Designing an antibody Fv against ESAT-6-like protein

The target, ESAT-6-like protein: MSGQILVNFQTISQAAQDVRSTANNIRRQLDELEAGVAKIATSWEGQAQEAYRAKQAEWDQRANSMQQTLEAIAKALDSAAQNYQATEQKNASIWGG

The starting Fv, with VH and VL each numbered sequentially: VH: QVQLQESGPGLVKPSETLSLTCTVSGYSIISGDYWGWIRQPPGKGLEWIGSILVGGKKLYNPSLKTRVTISVDTSKNQFSLKLSSVTAADTAVYYCAREHRPKSSDGGYGYGAFDIWGQGTMVTVSS VL: QSALTQPPSASGSPGQSVTISCTGTSSNVLLFDDVSWYQQHPGKAPKLMIYEVSNRPSGVPDRFSGSKSGNTASLTVSGLQAEDEADYYCSSKDYKGLRVFGGGTKLTVL

This is the structural model for those sequences.
Amino acid sequence: MSGQILVNFQTISQAAQDVRSTANNIRRQLDELEAGVAKIATSWEGQAQEAYRAKQAEWDQRANSMQQTLEAIAKALDSAAQNYQATEQKNASIWGG
Amino acid sequence: QVQLQESGPGLVKPSETLSLTCTVSGYSIISGDYWGWIRQPPGKGLEWIGSILVGGKKLYNPSLKTRVTISVDTSKNQFSLKLSSVTAADTAVYYCAREHRPKSSDGGYGYGAFDIWGQGTMVTVSS
Amino acid sequence: QSALTQPPSASGSPGQSVTISCTGTSSNVLLFDDVSWYQQHPGKAPKLMIYEVSNRPSGVPDRFSGSKSGNTASLTVSGLQAEDEADYYCSSKDYKGLRVFGGGTKLTVL
Repeated sequence: MSGQILVNFQTISQAAQDVRSTANNIRRQLDELEAGVAKIATSWEGQAQEAYRAKQAEWDQRANSMQQTLEAIAKALDSAAQNYQATEQKNASIWGG
Repeated sequence: QVQLQESGPGLVKPSETLSLTCTVSGYSIISGDYWGWIRQPPGKGLEWIGSILVGGKKLYNPSLKTRVTISVDTSKNQFSLKLSSVTAADTAVYYCAREHRPKSSDGGYGYGAFDIWGQGTMVTVSS
Repeated sequence: QSALTQPPSASGSPGQSVTISCTGTSSNVLLFDDVSWYQQHPGKAPKLMIYEVSNRPSGVPDRFSGSKSGNTASLTVSGLQAEDEADYYCSSKDYKGLRVFGGGTKLTVL
């Protein structure tokens, strides 16, 4: 067995699982935030609009931050997946021919 | 029990606007749910058109976004689709559907799926 | 926005098991458990069979099961019966919350 490319697959696999868990939780929390804001928006019709607008701006900032985080995670994992495929193809070519 | 029924003209001329209404019975349209439109050209697959979060955002398929409007009328318990500037490529069966989120075992809500569908209505775009 | 990739057809004999794949990307299937499967008989509306990767709604037989590995979700139909002959579609949500469907798989029971 060659150790020429020694990648800690167990540590990388665990880190990928942790990132996936985090992204999945963020997506779920974002969906719940958006649903909760929608419920509040329909109940606040005819109420103090200044307080509603300030609260809505806060929620929009949270939602945008979560969305940007999800986008960054997805792009980072796509790049990592491409690197794994390229490395596995190269290793197979070295040993299998 | 919960039923969705599409209604609207079955024939639409090119360049005009396709307009459909989904009537919901046995369940009240409420804030926090998503309600969607999906279409299927004859002999082809399902294509998501868009969804509306009542009281919140509207999400549209990017390939259709400039031509699609989805709206809700909670007083009539209905939601609607308008697709402008239609061509023959818009000929399809149009379905309305509810996206329901069941509670998960940990007390939060899980991801939604289209659990109730209308029967579908065929819309033909033809001169 | 790209569709999820499904084989156009699958087949099996009565009593056997068949697995239908649904391949997405890191933007949808890999990261998120928002994966659902729909069965559609000719001339009928789709019916939800699996949600959240592996959950069955009430009334769906336990011979229908779902799983996910990497960016590929799978629907397995065990103990094939004639009425399982239908089209099957997967669906997922991406990081923006936008939905996509797979191209569909026609399951034939031989």

All structures and effects described here are a model's predictions, plausible but untested by experiment.

1. The first variant is VH p.Leu53Ile + VL p.Tyr95Arg. In CDR-H2, Leu53 rests on target Glu34, Ala35 and Ala38; in CDR-L3, Tyr95 lies against target Leu70 and Glu71 and makes a backbone hydrogen bond to Arg27. The predicted effect is strongly negative, so the starting design remains the parent. No reliable pose emerges, though arginine plausibly suits the nonpolar Leu70 poorly.

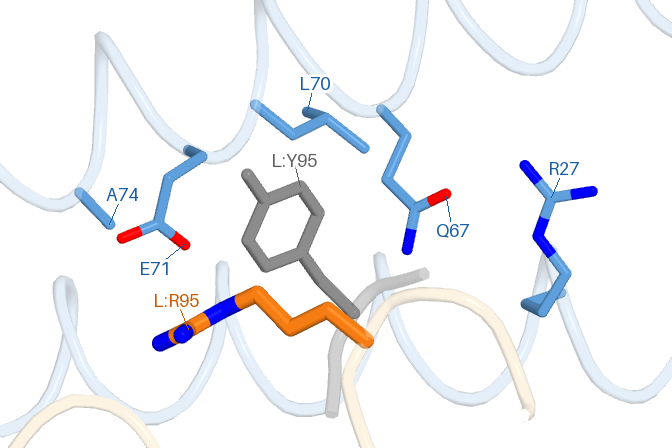
VL p.Tyr95Arg near target Arg27, Leu70 and Glu71, with the old side chain gray, the new one orange and target residues blue. These views use one predicted model apiece and draw its polar contacts as dashes; the text counts only contacts that most of the models share.

2. VH p.Leu53Tyr + VL p.Tyr95Phe alters the same contacts, enlarging the leucine and removing the tyrosine's hydroxyl. Predicted affinity is lower. The binding geometry is uncertain, so neither change can be singled out.

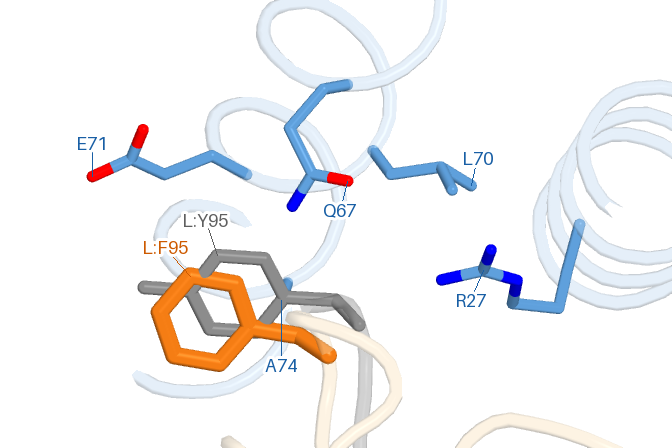
VL p.Tyr95Phe overlaid on the parent's pose, near target Arg27, Leu70 and Glu71.

3. VH p.Tyr111Gly + VL p.Asp33Leu replaces residues in CDR-H3 and CDR-L1 that both hydrogen-bond to target Asn24. The pair is predicted to weaken binding. The model cannot place this variant securely, but neither new residue offers side-chain hydrogen bonds, which may leave Asn24 unsatisfied.

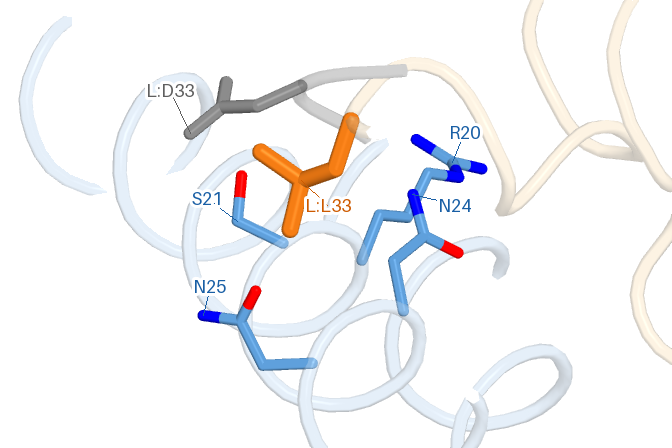
VL p.Asp33Leu beside target Arg20, Asn24 and Asn25.

4. In VH p.Val54Leu + VH p.Gly56Glu + VL p.Tyr95Phe, two CDR-H2 residues that graze target Ala38 change along with the tyrosine on target Leu70 and Glu71. This variant is predicted to bind much more weakly. Its contacts are unresolved; repulsion between the new glutamate and target Glu34 is one possibility.

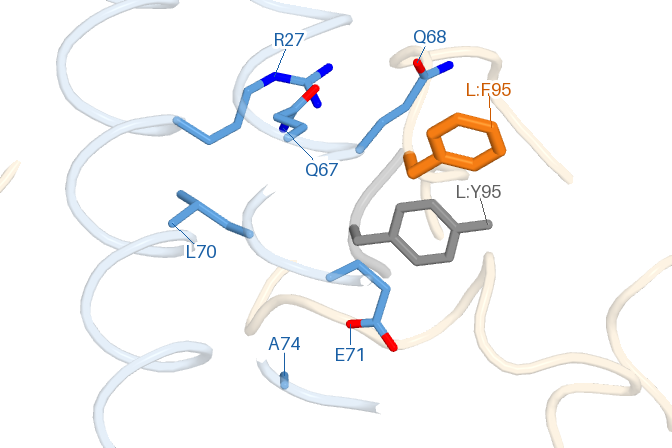
VL p.Tyr95Phe among target Arg27, Gln67, Leu70 and Glu71.

5. Next comes VH p.Gly56Met + VL p.Ser26Ala + VL p.Asp33Leu. The old residues meet target Ala38, Asp78 and Asn24, respectively. The combination is computed to be unfavorable. Without a trustworthy pose, lost hydrogen bonding from Asp33 is only a guess at the cause.

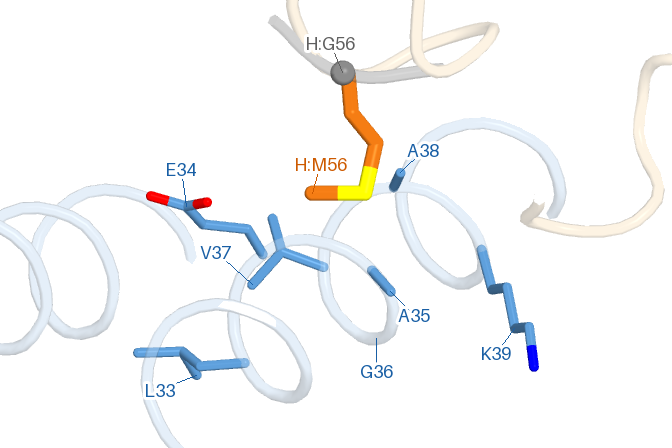
VH p.Gly56Met overlaid on the parent's pose, near target Glu34, Val37 and Ala38.

6. VH p.Gly32Ala + VH p.Gly55Leu + VH p.Tyr111Pro replaces two glycines that skim the target helix around Ala38, plus the tyrosine bonded to target Asn24. The predicted effect is negative. No clear arrangement results, but all three changes could restrict loop shape, and proline cannot supply the tyrosine's hydrogen bonds.

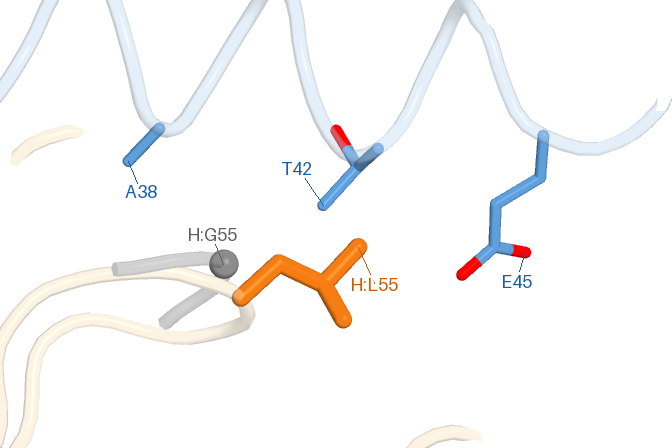
VH p.Gly55Leu overlaid on the parent's pose, near target Ala38, Thr42 and Glu45.

7. VH p.Ser31Trp + VL p.Leu31Phe introduces two aromatics. Ser31, in CDR-H1, touches target Lys39 and hydrogen-bonds to Thr42; Leu31, in CDR-L1, nestles among target Arg20, Ala23, Ala74 and Leu77. Predicted affinity is lower. The rings may be too bulky, although the modelled complex is too uncertain to show it.

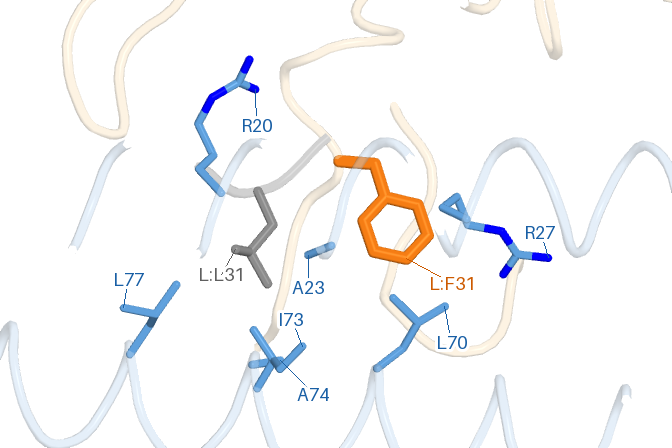
VL p.Leu31Phe overlaid on the parent's pose, near target Arg20, Ala23, Ala74 and Leu77.

8. VH p.Ser31Gln + VH p.Gly108His changes that same serine and a CDR-H3 glycine that brushes target Glu32. The pair is predicted to strengthen binding greatly, and this variant becomes the parent. Neither new residue keeps a stable hold on the target, and VH Tyr109 loses its backbone hydrogen bond to Glu32, so the contacts do not explain the gain. The Fv may have settled differently on the helices.

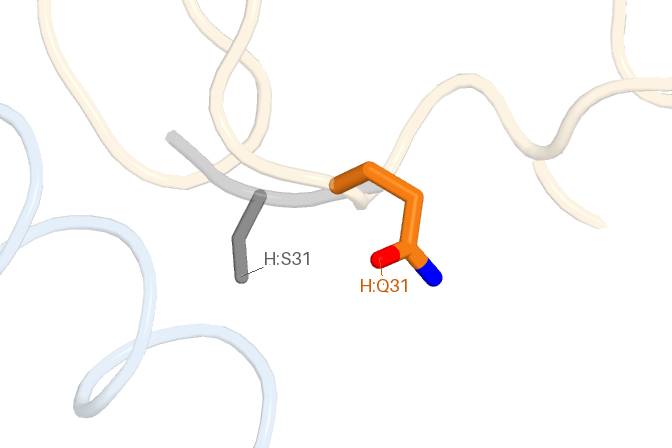
VH p.Ser31Gln, with the earlier binder overlaid on the new pose and no target residue near enough to draw.

9. In VH p.Gly55Phe + VL p.Ser27Arg, both old residues make only glancing contact, the glycine with target Ala38, Ala41 and Thr42, the serine with target Ala74. The result is computed to be highly unfavorable. Phe55 leans on Thr42 and the new arginine forms a salt bridge with target Asp78, which leaves the loss unexplained. Perhaps CDR-H2 needs glycine's flexibility here.

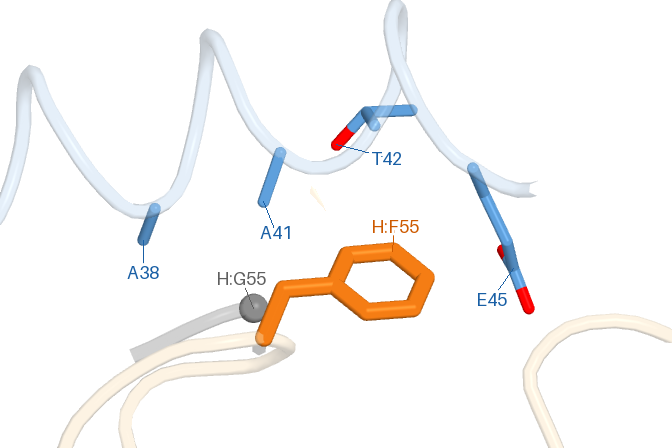
VH p.Gly55Phe beside target Ala38, Ala41 and Thr42.

10. This variant is VL p.Phe32Leu + VL p.Tyr95Asn + VL p.Gly97Arg. In the parent, Phe32 covers target Ala23, Arg27 and Leu70; Tyr95 now touches target Glu71 and Ala74, with a backbone hydrogen bond to Gln67; Gly97 just reaches target Arg27. Predicted affinity is higher, and all three changes carry forward. Leu32 fits against target Ala23, Asn24, Arg27 and Gln67, and Asn95 against Gln68. Arg97 lies along target Arg27 and forms a salt bridge with Asp31. That attraction may outweigh the repulsion between the arginines, though no change is tested alone.

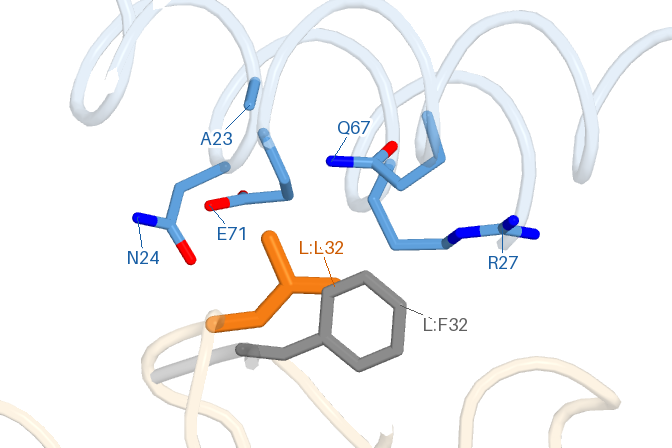
VL p.Phe32Leu near target Ala23, Asn24, Arg27 and Gln67, with the earlier binder overlaid on the new pose.

11. VH p.Gly56Leu + VL p.Leu30Gly replaces a glycine whose backbone now hydrogen-bonds to target Arg53 and a leucine with no lasting target contact. The variant is predicted to bind more tightly and becomes the parent. Leu56 sits against target Ala38, Tyr52 and Gln56, while Gly30 grazes target Arg20. VL Ser26 and Ser27 gain hydrogen bonds to target Glu71, although VH Lys57 and VL Asn95 lose some packing. Added nonpolar burial and a more pliable CDR-L1 may both help. The earlier glutamate and methionine at VH 56 came with other changes and another parent, so they are not direct comparisons.

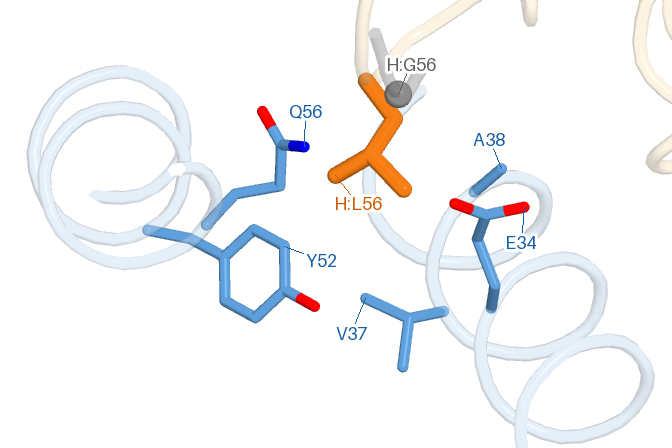
VH p.Gly56Leu beside target Ala38, Tyr52 and Gln56.

12. VH p.Tyr111Ser + VL p.Arg97Asp changes the tyrosine that bonds to target Asn24 and lies across Arg27 and Arg28, along with the arginine paired with target Asp31. The predicted effect is strongly negative. Ser111 makes no consistent contact, and Asp97 only brushes target Asn64. The CDR-L1 bonds to Glu71 disappear, while others form to target Asn24 and Gln68. These probably cannot compensate for the missing ring and salt bridge.

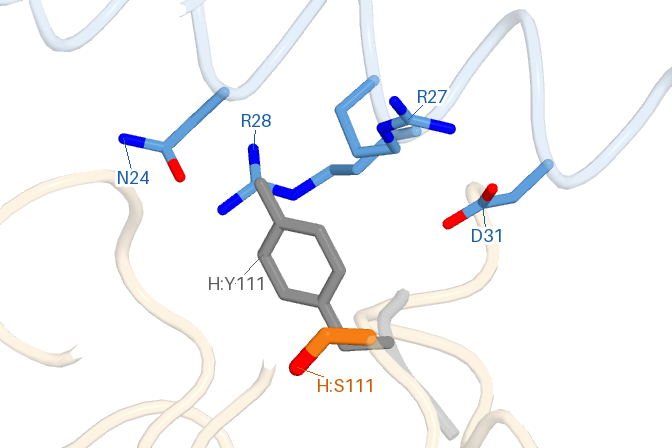
VH p.Tyr111Ser with target Asn24, Arg27, Arg28 and Asp31.

13. VH p.Tyr109Ile + VH p.Tyr111Glu replaces two CDR-H3 tyrosines, one resting on target Glu32 and the other bonded to Asn24. Together they are predicted to weaken binding. Ile109 retains the Glu32 contact, but Glu111 loses the Asn24 bonds and approaches target Asp31. That loss and the like-charge repulsion likely outweigh new salt bridges from VH Arg101 to target Asp31 and Glu34.

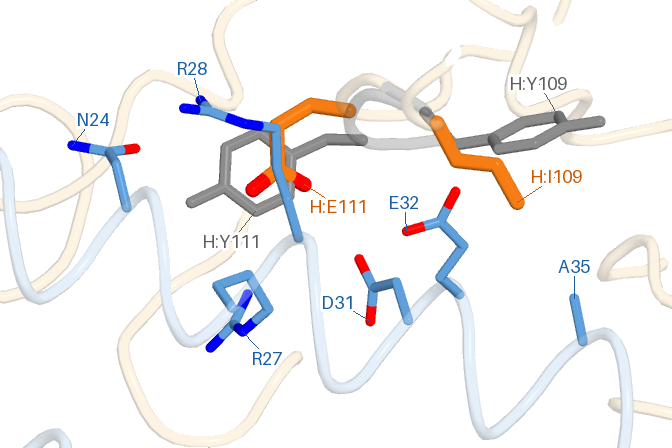
VH p.Tyr109Ile + VH p.Tyr111Glu near target Asn24, Asp31 and Glu32.

14. Consider VL p.Ser26Lys + VL p.Leu31Phe + VL p.Arg97Asp. Ser26 hydrogen-bonds to target Glu71, Leu31 sits among target Arg20, Ala23, Gln67 and Glu71, and Arg97 pairs with target Asp31. Predicted affinity is far lower. Lys26 touches only target Lys75, and Phe31 shifts toward target Leu70. Asp97 pairs with target Arg27 but lies near acidic Glu34. A displaced CDR-L1 and the lost Asp31 bridge may share responsibility.

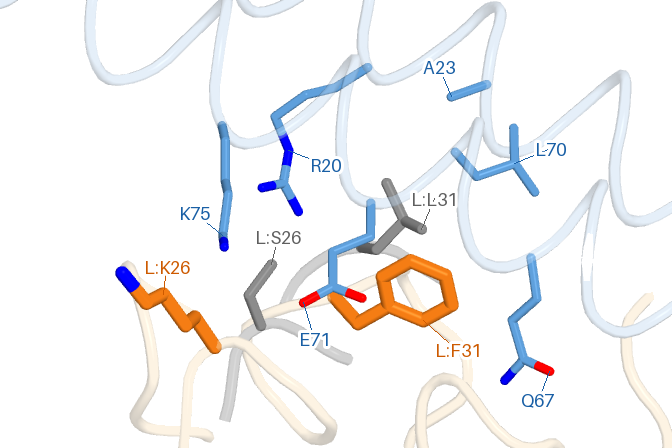
VL p.Ser26Lys + VL p.Leu31Phe near target Arg20, Leu70, Glu71 and Lys75.

15. VH p.Gln31Ser + VH p.Tyr111Pro restores serine where glutamine now skims target Lys39, and replaces the tyrosine on target Asn24. The variant is computed to be unfavorable. Ser31 makes the same faint contact, whereas Pro111 has no stable partner. Despite new polar contacts from VL to target Arg27 and Glu71, the missing tyrosine is the likelier cause.

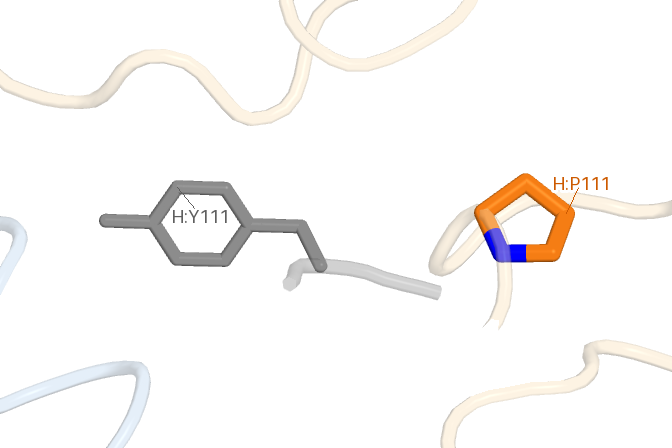
VH p.Tyr111Pro, with the parent overlaid on the new pose and no target residue near enough to draw.

16. In VH p.Gln31Tyr + VL p.Ser27His + VL p.Leu31Asp, the glutamine grazes target Lys39, the serine's backbone bonds to target Glu71, and the leucine lies between target Arg20 and Glu71. This variant is predicted to bind far more weakly. Tyr31 and His27 hardly engage the target. The new aspartate forms a salt bridge with Arg20 but sits close to Glu71, whose hydrogen bonds to CDR-L1 vanish. An acid probably fits this site poorly.

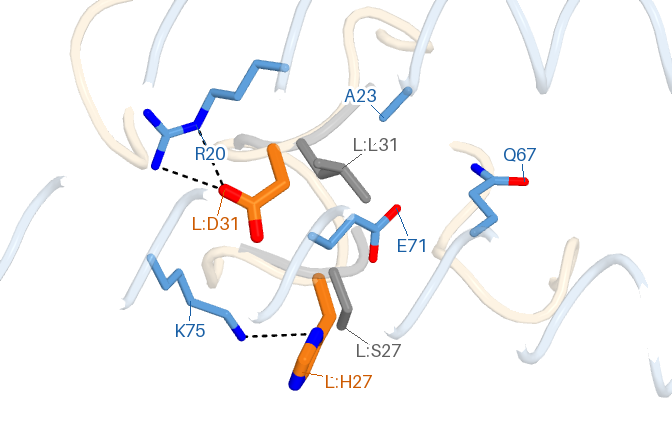
VL p.Ser27His + VL p.Leu31Asp near target Arg20, Ala23, Glu71 and Lys75.

The best design is variant 11, with a confidently modelled interface and much higher predicted affinity than the start. It carries VH p.Ser31Gln + p.Gly56Leu + p.Gly108His and VL p.Leu30Gly + p.Phe32Leu + p.Tyr95Asn + p.Gly97Arg.

Its sequence: VH: QVQLQESGPGLVKPSETLSLTCTVSGYSIIQGDYWGWIRQPPGKGLEWIGSILVGLKKLYNPSLKTRVTISVDTSKNQFSLKLSSVTAADTAVYYCAREHRPKSSDGHYGYGAFDIWGQGTMVTVSS VL: QSALTQPPSASGSPGQSVTISCTGTSSNVGLLDDVSWYQQHPGKAPKLMIYEVSNRPSGVPDRFSGSKSGNTASLTVSGLQAEDEADYYCSSKDNKRLRVFGGGTKLTVL

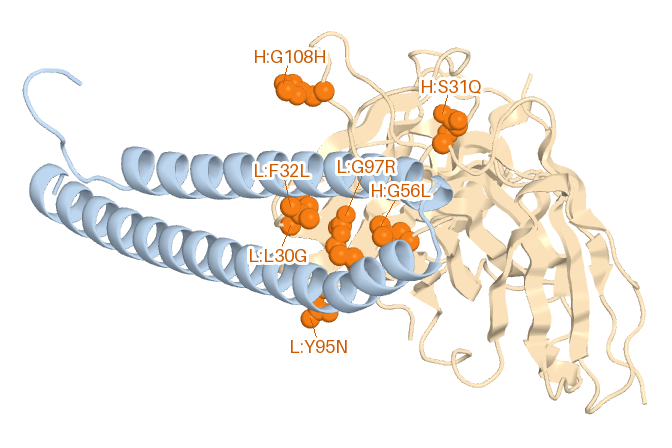
The final complex, with the target pale blue, the binder pale orange and side chains that differ from the start as orange spheres.

Because changes always come in groups, individual preferences are inferences. In VH, the predictions favor tyrosine at 111 to bond with target Asn24 and cover Arg27 and Arg28, leucines at 53 and 56 around target Ala38, and lysine at 57 between target Glu34 and Asp60. They also favor VH Gln31 with His108, for reasons that remain unclear.

In VL, they favor leucines at 31 and 32 over target Ala23 and Gln67, serines at 26 and 27 bonding to target Glu71, and a flexible glycine at 30. Aspartate at 33 suits target Asn24, and arginine at 97 suits target Asp31. The predictions argue against replacing VH Tyr111, adding bulk at VH 55, putting phenylalanine or aspartate at VL 31, and reversing the charge at VL 97.